Biochemist: The target is dephospho-CoA kinase from Lactobacillales: MKIVGLTGGIATGKSTISQYLLTKNIPVIDCDLIARQVVEKDTIGLQQLIAAFGEEILTDSKELNRAKLGNIIFNHQEKRQLVNQIVHPLIDVEMKKQIENYQLMNKQLVVLDIPLLFEENYQTWCDEVLVVYIPTKLQLTRLMQRNQLSQEEAKSRIHSQMPIDEKKLLANRVVDNSQSLEKTYQQVDKWLLENTL

The starting minibinder is: LRKIPFEELKEIYKKAFYEVAKEMGVDIGRIRELYKKYPPHEDKFLYSNLLYIAYRLMNEKEFEKFVAKAFAKIFKELSK

A model of the two together, with the target as the first chain:
């Protein structure tokens, strides 16, 4: 089974490609969904976060208060490291479980949808990495519109990640999402023909 | 919490996972066999391969107990 990483940058439209792949019956493992699931109510991930940070990180409904945890760890590298050490192994276990399940189903291709693929070094899990690309100027414009941000706020968010142009250089395949949706899908269809019969 | 170098942190995690595996009666020979498929040196930061080996060797309740006991040992070391 071929394992393909799908990544991009903030506001590059990676979800457009992942959703299109789902309509083509390509298995997609959503890393952001898994990251939320491993710390949901009554999970071992949430229990370990409570053990490390106390019950003050909970909402009244006993779910993780992400904003409150974020405030606790924001200026504390050692606390951010502790959160990552609790959560990241549980994410990896779930991803490996889902990969193995698709292998047992005799799937020829699985896509790992990972926003921070290069930053978290997940390229070592992949046979190929697809980068959803738009120019940085367009990335800025789309983020400002989508999130109702000032230019300074949008620049700060974009600069918190590896530059999209650097991701493009590291990619095995680039999917250009700067033009029409039809042109984006044509690139994905061409890639699918090369990887499936 | 004390600041710890990454390589020291890796050894703390490794030690905790092996100690808890022994306490729970996990066969070390089976752990070593699964290491050939999931080598620990391919772990990046978070020892996910050791957790996945535990997941393979245990039922869901045992795995949750393993994780809880392992992190309790780790947090004790981080608090020194």

Structural biologist: All the structures and binding effects we discuss are computed predictions, not measurements.

Biochemist: The first round changes binder Phe6 to Ile and Tyr47 to Phe. Neither original residue steadily touches the target. What do you predict for engagement?

Structural biologist: Probably much stronger engagement, so both mutations stay. Phe47, in helix 3, rests against target Pro89, while Ile6 makes no lasting contact. A nonpolar ring may suit proline, though this pairing cannot assign credit.

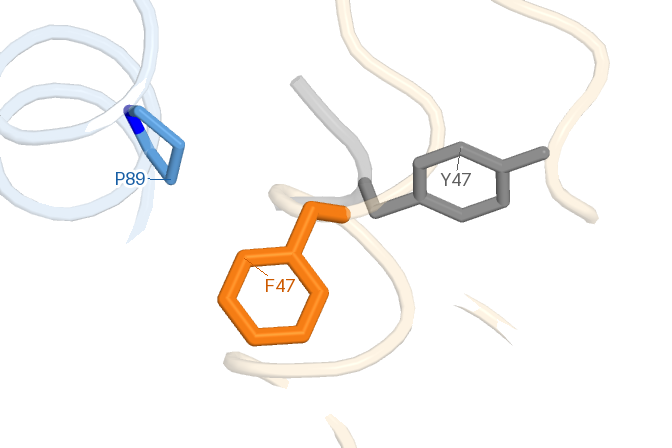
Tyr47 to Phe beside target Pro89, with the old side chain gray, the new orange and the target blue. Each close-up shows one of several predicted models, with close polar atoms joined by dashes; some don't hold up in repeat predictions, and the text doesn't count them.

Biochemist: Loop residue Glu42 has no steady contact. How does Glu42 to Ser compare with the incumbent?

Structural biologist: It is predicted to bind far more tightly and takes over. Ser42 only grazes target Thr124, but binder His41 gains target Thr124 and Trp125, and binder Phe45 gains target Asp92. Some other contacts go, yet a smaller residue plausibly lets the loop settle closer.

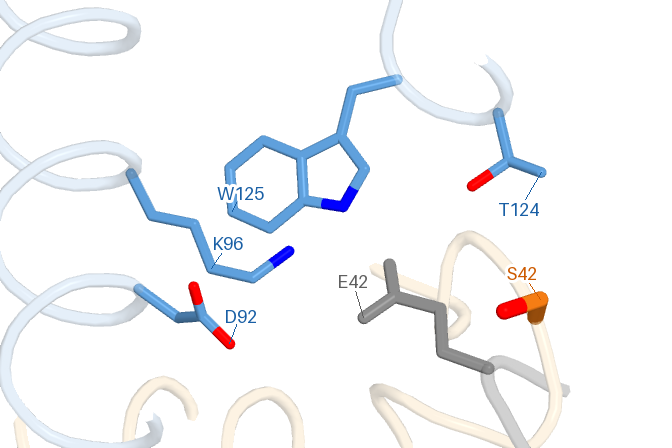
Glu42 to Ser, with target Asp92, Lys96, Thr124 and Trp125.

Biochemist: Do Tyr38 to Arg and Ser42 to Asn push affinity up or down? These loop residues brush target Glu100 and Thr124, respectively.

Structural biologist: Sharply down, by prediction. Arg38 finds no partner. Asn42 hydrogen-bonds to the backbone of target Glu120, which binder Lys44 releases. The loop may be disturbed, though either mutation could be responsible.

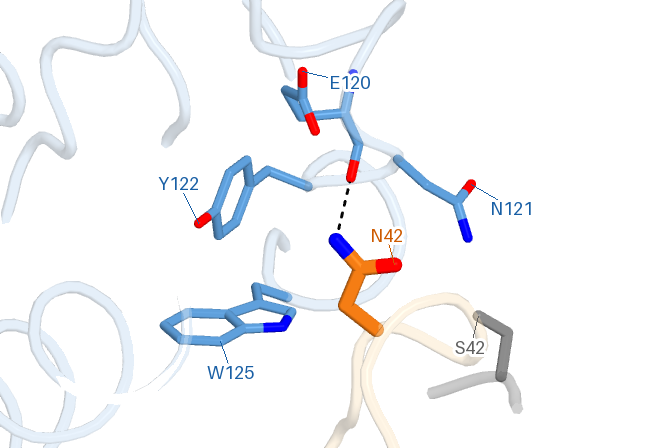
Ser42 to Asn near target Glu120 and Trp125, with the old binder overlaid on the new pose.

Biochemist: What happens with Leu1 to Phe and Tyr52 to Asn? Leu1 touches target Leu82, and Tyr52, in helix 3, covers target Val93, Lys96 and Lys97.

Structural biologist: Predicted binding weakens. Phe1 keeps its partner, but Asn52 reaches only Lys96. Losing the ring's broad cover of that target helix is a plausible cause.

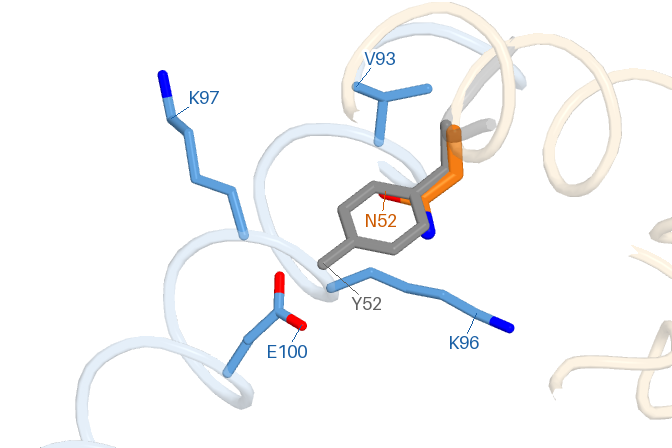
Tyr52 to Asn, with target Val93, Lys96, Lys97 and Glu100.

Biochemist: Do Phe47 to Arg and Leu51 to Met make the binder stick better? Phe47 lies on target Pro89, and Leu51, also in helix 3, skims target Pro89 and Val93.

Structural biologist: No, modelled binding is worse. Met51 contacts both, but Arg47 leaves the proline to hydrogen-bond with target Gln85. That polar contact may not repay the lost ring packing.

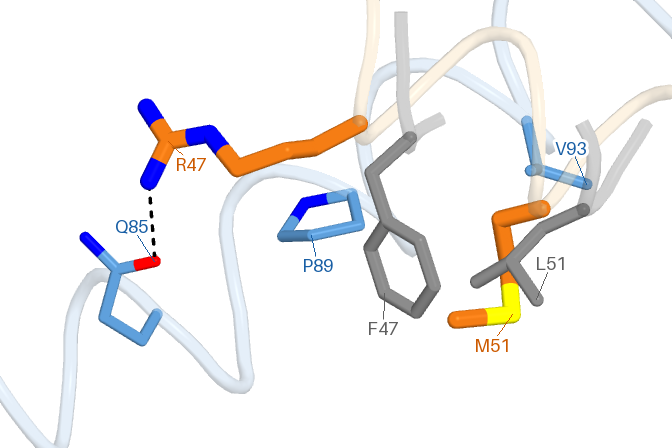
Phe47 to Arg and Leu51 to Met, with target Gln85, Pro89 and Val93.

Biochemist: Does His41 to Leu, again with Leu51 to Met, weaken or strengthen the grip? His41 touches target Thr124 and Trp125, hydrogen-bonding to the former's backbone.

Structural biologist: It weakens the predicted grip. Leucine's side chain cannot make that bond and keeps only Trp125, while Met51 makes just glancing contact. Methionine features in both weaker pairs, so it may share the blame.

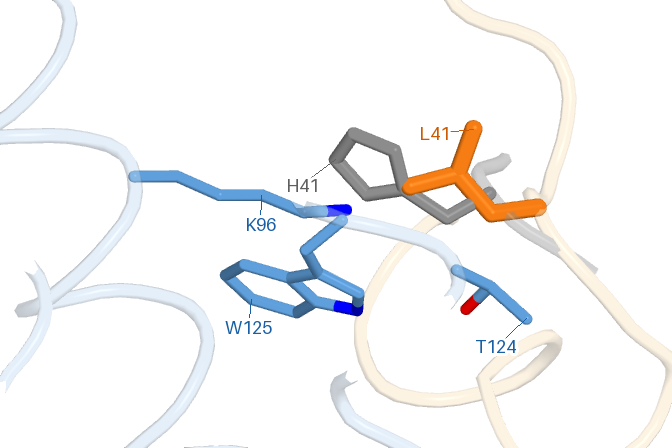
His41 to Leu, with target Lys96, Thr124 and Trp125.

Biochemist: Ser48, in helix 3, sits against target Pro89 and hydrogen-bonds to target Asp92. Predict the consequence of Ser48 to Glu.

Structural biologist: Probably much weaker engagement. Glu48 holds neither contact, presumably being too long and repelled by the aspartate.

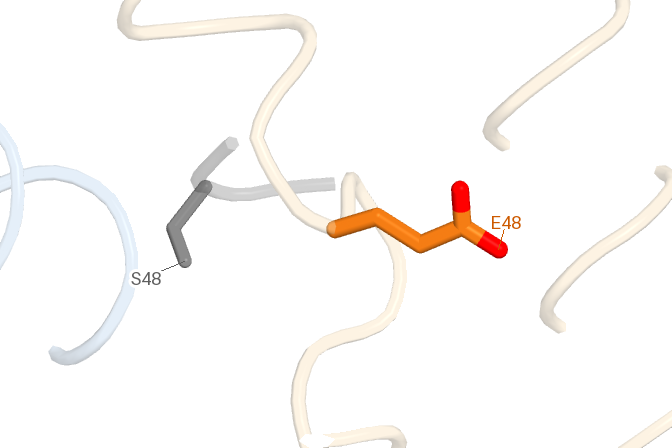
Ser48 to Glu, with the old binder overlaid on the new pose and no target residue near enough to draw.

Biochemist: How does His41 to Pro with Tyr52 to Phe compare? His41 meets target Thr124 and Trp125, and Tyr52 meets target Val93, Lys96 and Lys97.

Structural biologist: It is expected to bind about as the incumbent does, so the incumbent stays. Pro41 keeps both partners without the hydrogen bond, and Phe52 lies along target Lys96, Lys97 and Glu100. Packing may matter more than polar groups at both positions.

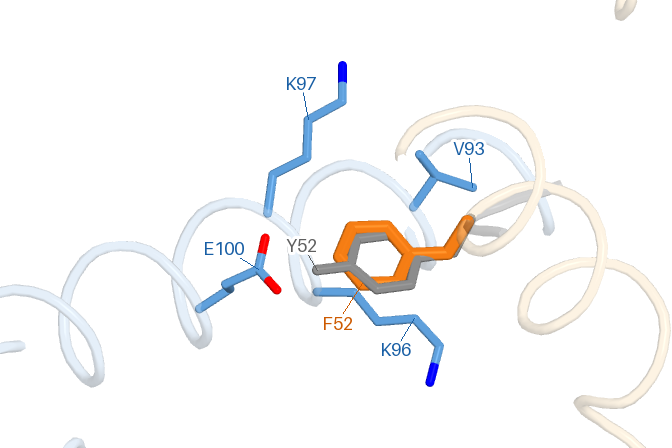
Tyr52 to Phe, with target Val93, Lys96, Lys97 and Glu100.

Biochemist: Do Ser48 to Tyr and Phe71 to Tyr move affinity up or down? Ser48 bonds to target Asp92, while Phe71, in helix 4, touches target Gln48, Gln85 and Ile86.

Structural biologist: Far down, as computed. Tyr71 adds hydrogen bonds to the target backbone at Gln85 and Ile86. Tyr48 still touches target Pro89 and Asp92 but loses the bond. I suspect its bulk, though neither mutation is isolated.

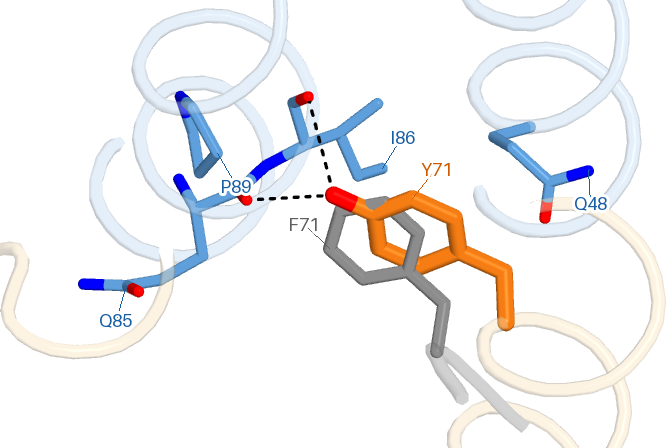
Phe71 to Tyr, with target Gln48, Gln85, Ile86 and Pro89.

Biochemist: What happens with Asn49 to Ser and Leu51 to Lys? Asn49 grazes target Lys96, and Leu51 skims target Pro89 and Val93.

Structural biologist: Predicted binding gets much weaker, and the binder sits differently. Ser49 loses contact, while Lys51 forms a salt bridge with target Asp92 and reaches target Asn121, Tyr122 and Trp125. A charge may suit the original nonpolar patch poorly.

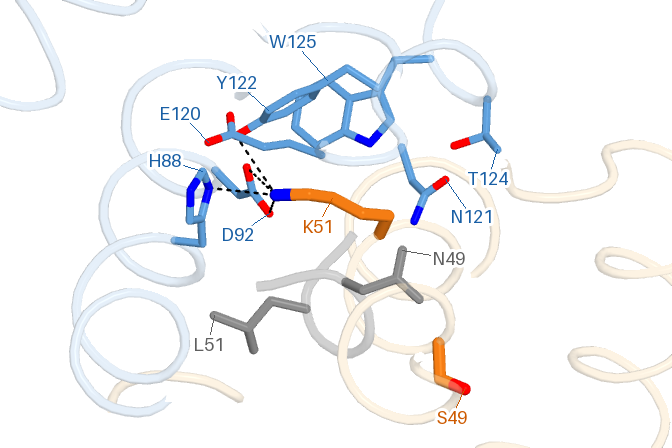
Leu51 to Lys and Asn49 to Ser near target Asp92, Asn121, Tyr122 and Trp125, with the old binder overlaid on the new pose.

Biochemist: Do Ile4 to Val and Glu64 to Asn make it stick better? Ile4, in a loop, has no steady partner, and Glu64, in helix 4, brushes target Ile44.

Structural biologist: Yes, predicted binding improves, making this the incumbent. Val4 remains out of contact, while Asn64 settles against Ile44 and binder Phe75 gains target Gln85. A neutral amide may suit isoleucine better than a charge does, although Val4 could contribute.

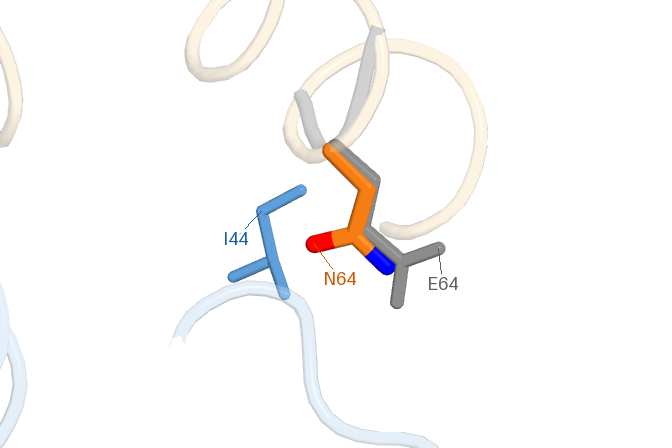
Glu64 to Asn, with target Ile44.

Biochemist: Ser42 lightly touches target Thr124. Does Ser42 to Ala weaken or strengthen the grip?

Structural biologist: Neither, the modelled grip is essentially unchanged, and serine stays. Ala42 rests on Thr124, suggesting that smallness matters more than the hydroxyl.

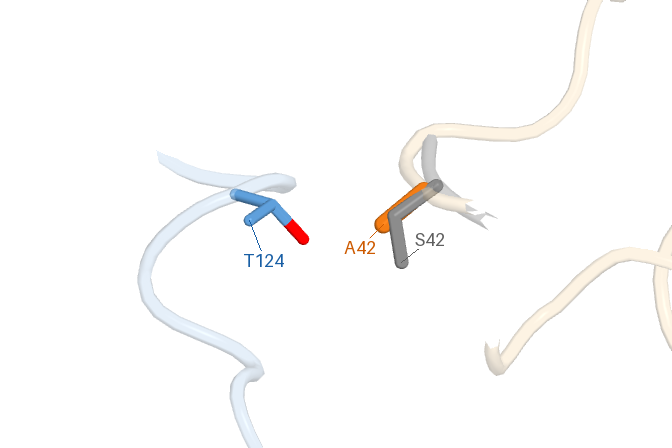
Ser42 to Ala, with target Thr124.

Biochemist: Predict the consequence of Ile6 to Phe and Val20 to Thr, both in helix 1 and without steady target contacts.

Structural biologist: Probably no change in engagement, and neither is kept. Both new residues stay off the interface, so position 6 likely mattered little in the first round.

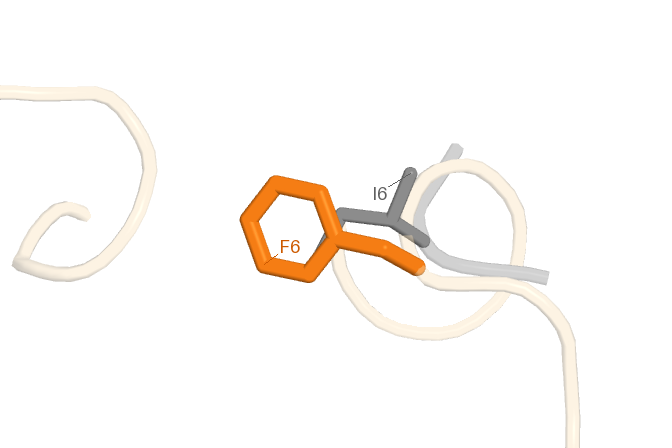
Ile6 to Phe, with no target residue near enough to draw.

Biochemist: How does Leu1 to Phe with Phe71 to Gln compare? Leu1 touches target Leu82, and Phe71 now touches target Gln48 and Ile86.

Structural biologist: Its predicted binding roughly matches the incumbent's, so it is not adopted. Phe1 meets target Leu82 and Gln85. Gln71 hydrogen-bonds to target Gln48 and the backbone of Gln85 and Ile86, perhaps offsetting the lost ring.

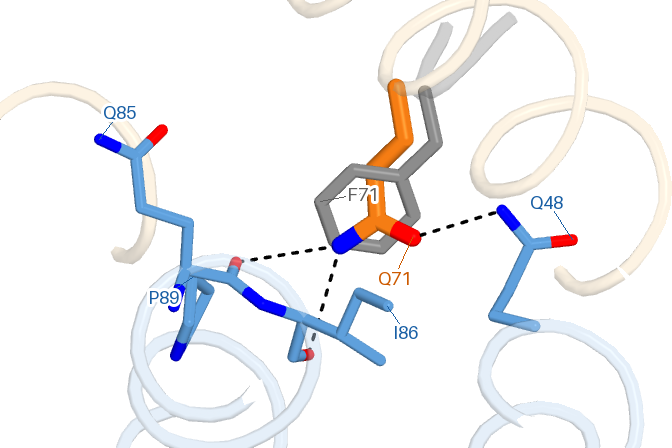
Phe71 to Gln, with target Gln48, Gln85, Ile86 and Pro89.

Biochemist: Phe47 lies on target Pro89. Does Phe47 to Tyr alone push affinity up or down?

Structural biologist: Steeply down in the prediction, which points to Phe47 for the first round's gain. Tyr47 still touches Pro89, while binder His41 loses its bond to target Thr124. The hydroxyl seems costly, but the contacts don't fully explain why.

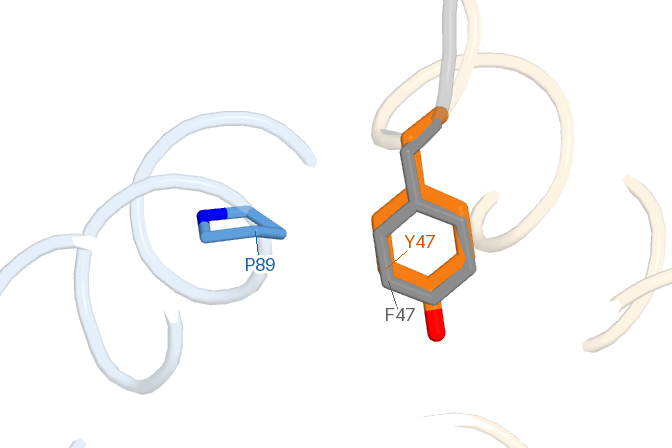
Phe47 to Tyr, with target Pro89.

Biochemist: Leu51 only skims target Pro89 and Val93. What happens with Leu51 to Trp?

Structural biologist: Computed binding gets much weaker. Trp51 contacts Pro89, but binder Phe47 loses it. The large ring probably crowds out its neighbour.

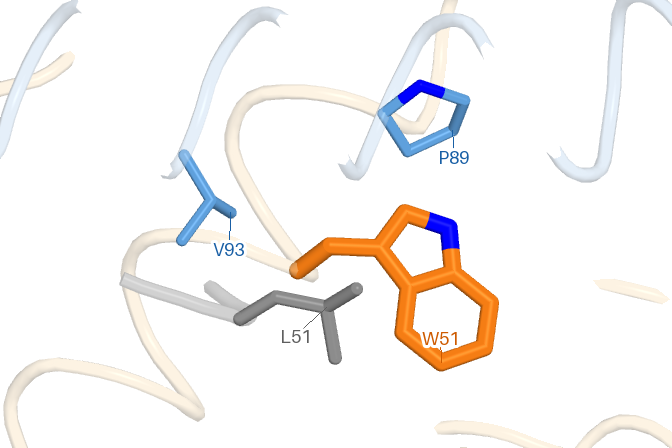
Leu51 to Trp, with target Pro89 and Val93.

Biochemist: Does Ser48 to Asp make it stick better? The serine still touches target Pro89 and bonds to target Asp92.

Structural biologist: No, predicted binding is far worse. Asp48 has no steady contact, the pose shifts, and binder His41 loses target Thr124. Like glutamate, aspartate probably repels Asp92 where serine donates a hydrogen bond.

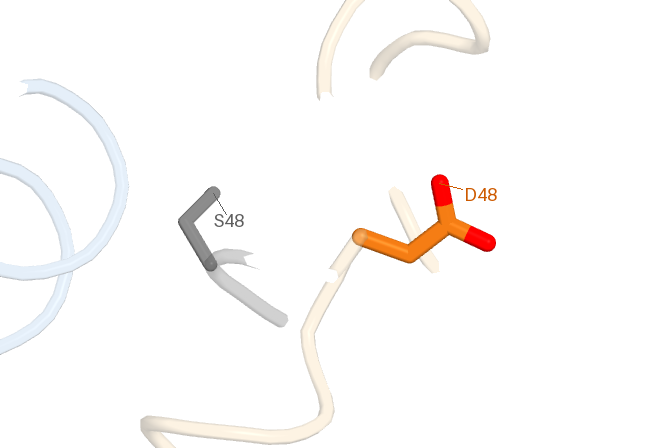
Ser48 to Asp, with the old binder overlaid on the new pose and no target residue near enough to draw.

Biochemist: Which design comes out best overall?

Structural biologist: The one carrying Ile4 to Val, Phe6 to Ile, Glu42 to Ser, Tyr47 to Phe and Glu64 to Asn. It has a confidently modelled interface and is predicted to bind far better than the start: LRKVPIEELKEIYKKAFYEVAKEMGVDIGRIRELYKKYPPHSDKFLFSNLLYIAYRLMNEKEFNKFVAKAFAKIFKELSK

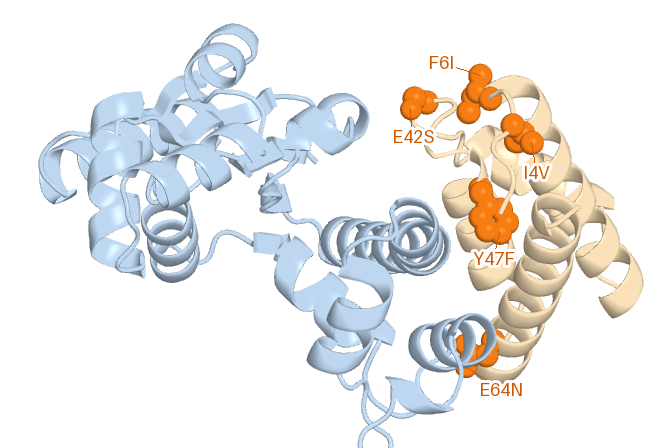
The final complex, with the target pale blue, the binder pale orange and side chains that differ from the start as orange spheres.

Biochemist: What does this target want from a binder?

Structural biologist: In helix 3, the predictions favor phenylalanine at 47 against target Pro89, a small hydrogen-bond donor at 48 for target Asp92, leucine at 51, and probably an aromatic ring at 52 along target Lys96 and Lys97.

In the preceding loop, they favor serine or alanine at 42, with position 41 against target Thr124 and Trp125, Lys44 paired with target Glu120, and Phe45 beside target Tyr122 and Trp125. Helix 4 covers target Ile44, Leu82 and Ile86, where a neutral residue at binder position 64 may help and 71 appears to tolerate glutamine.

The predictions argue against acids at 42 or 48, tyrosine at 47 and tryptophan at 51. Less certainly, since these come paired with other mutations, they also disfavor bulk at 48 and positive charge at 47 or 51.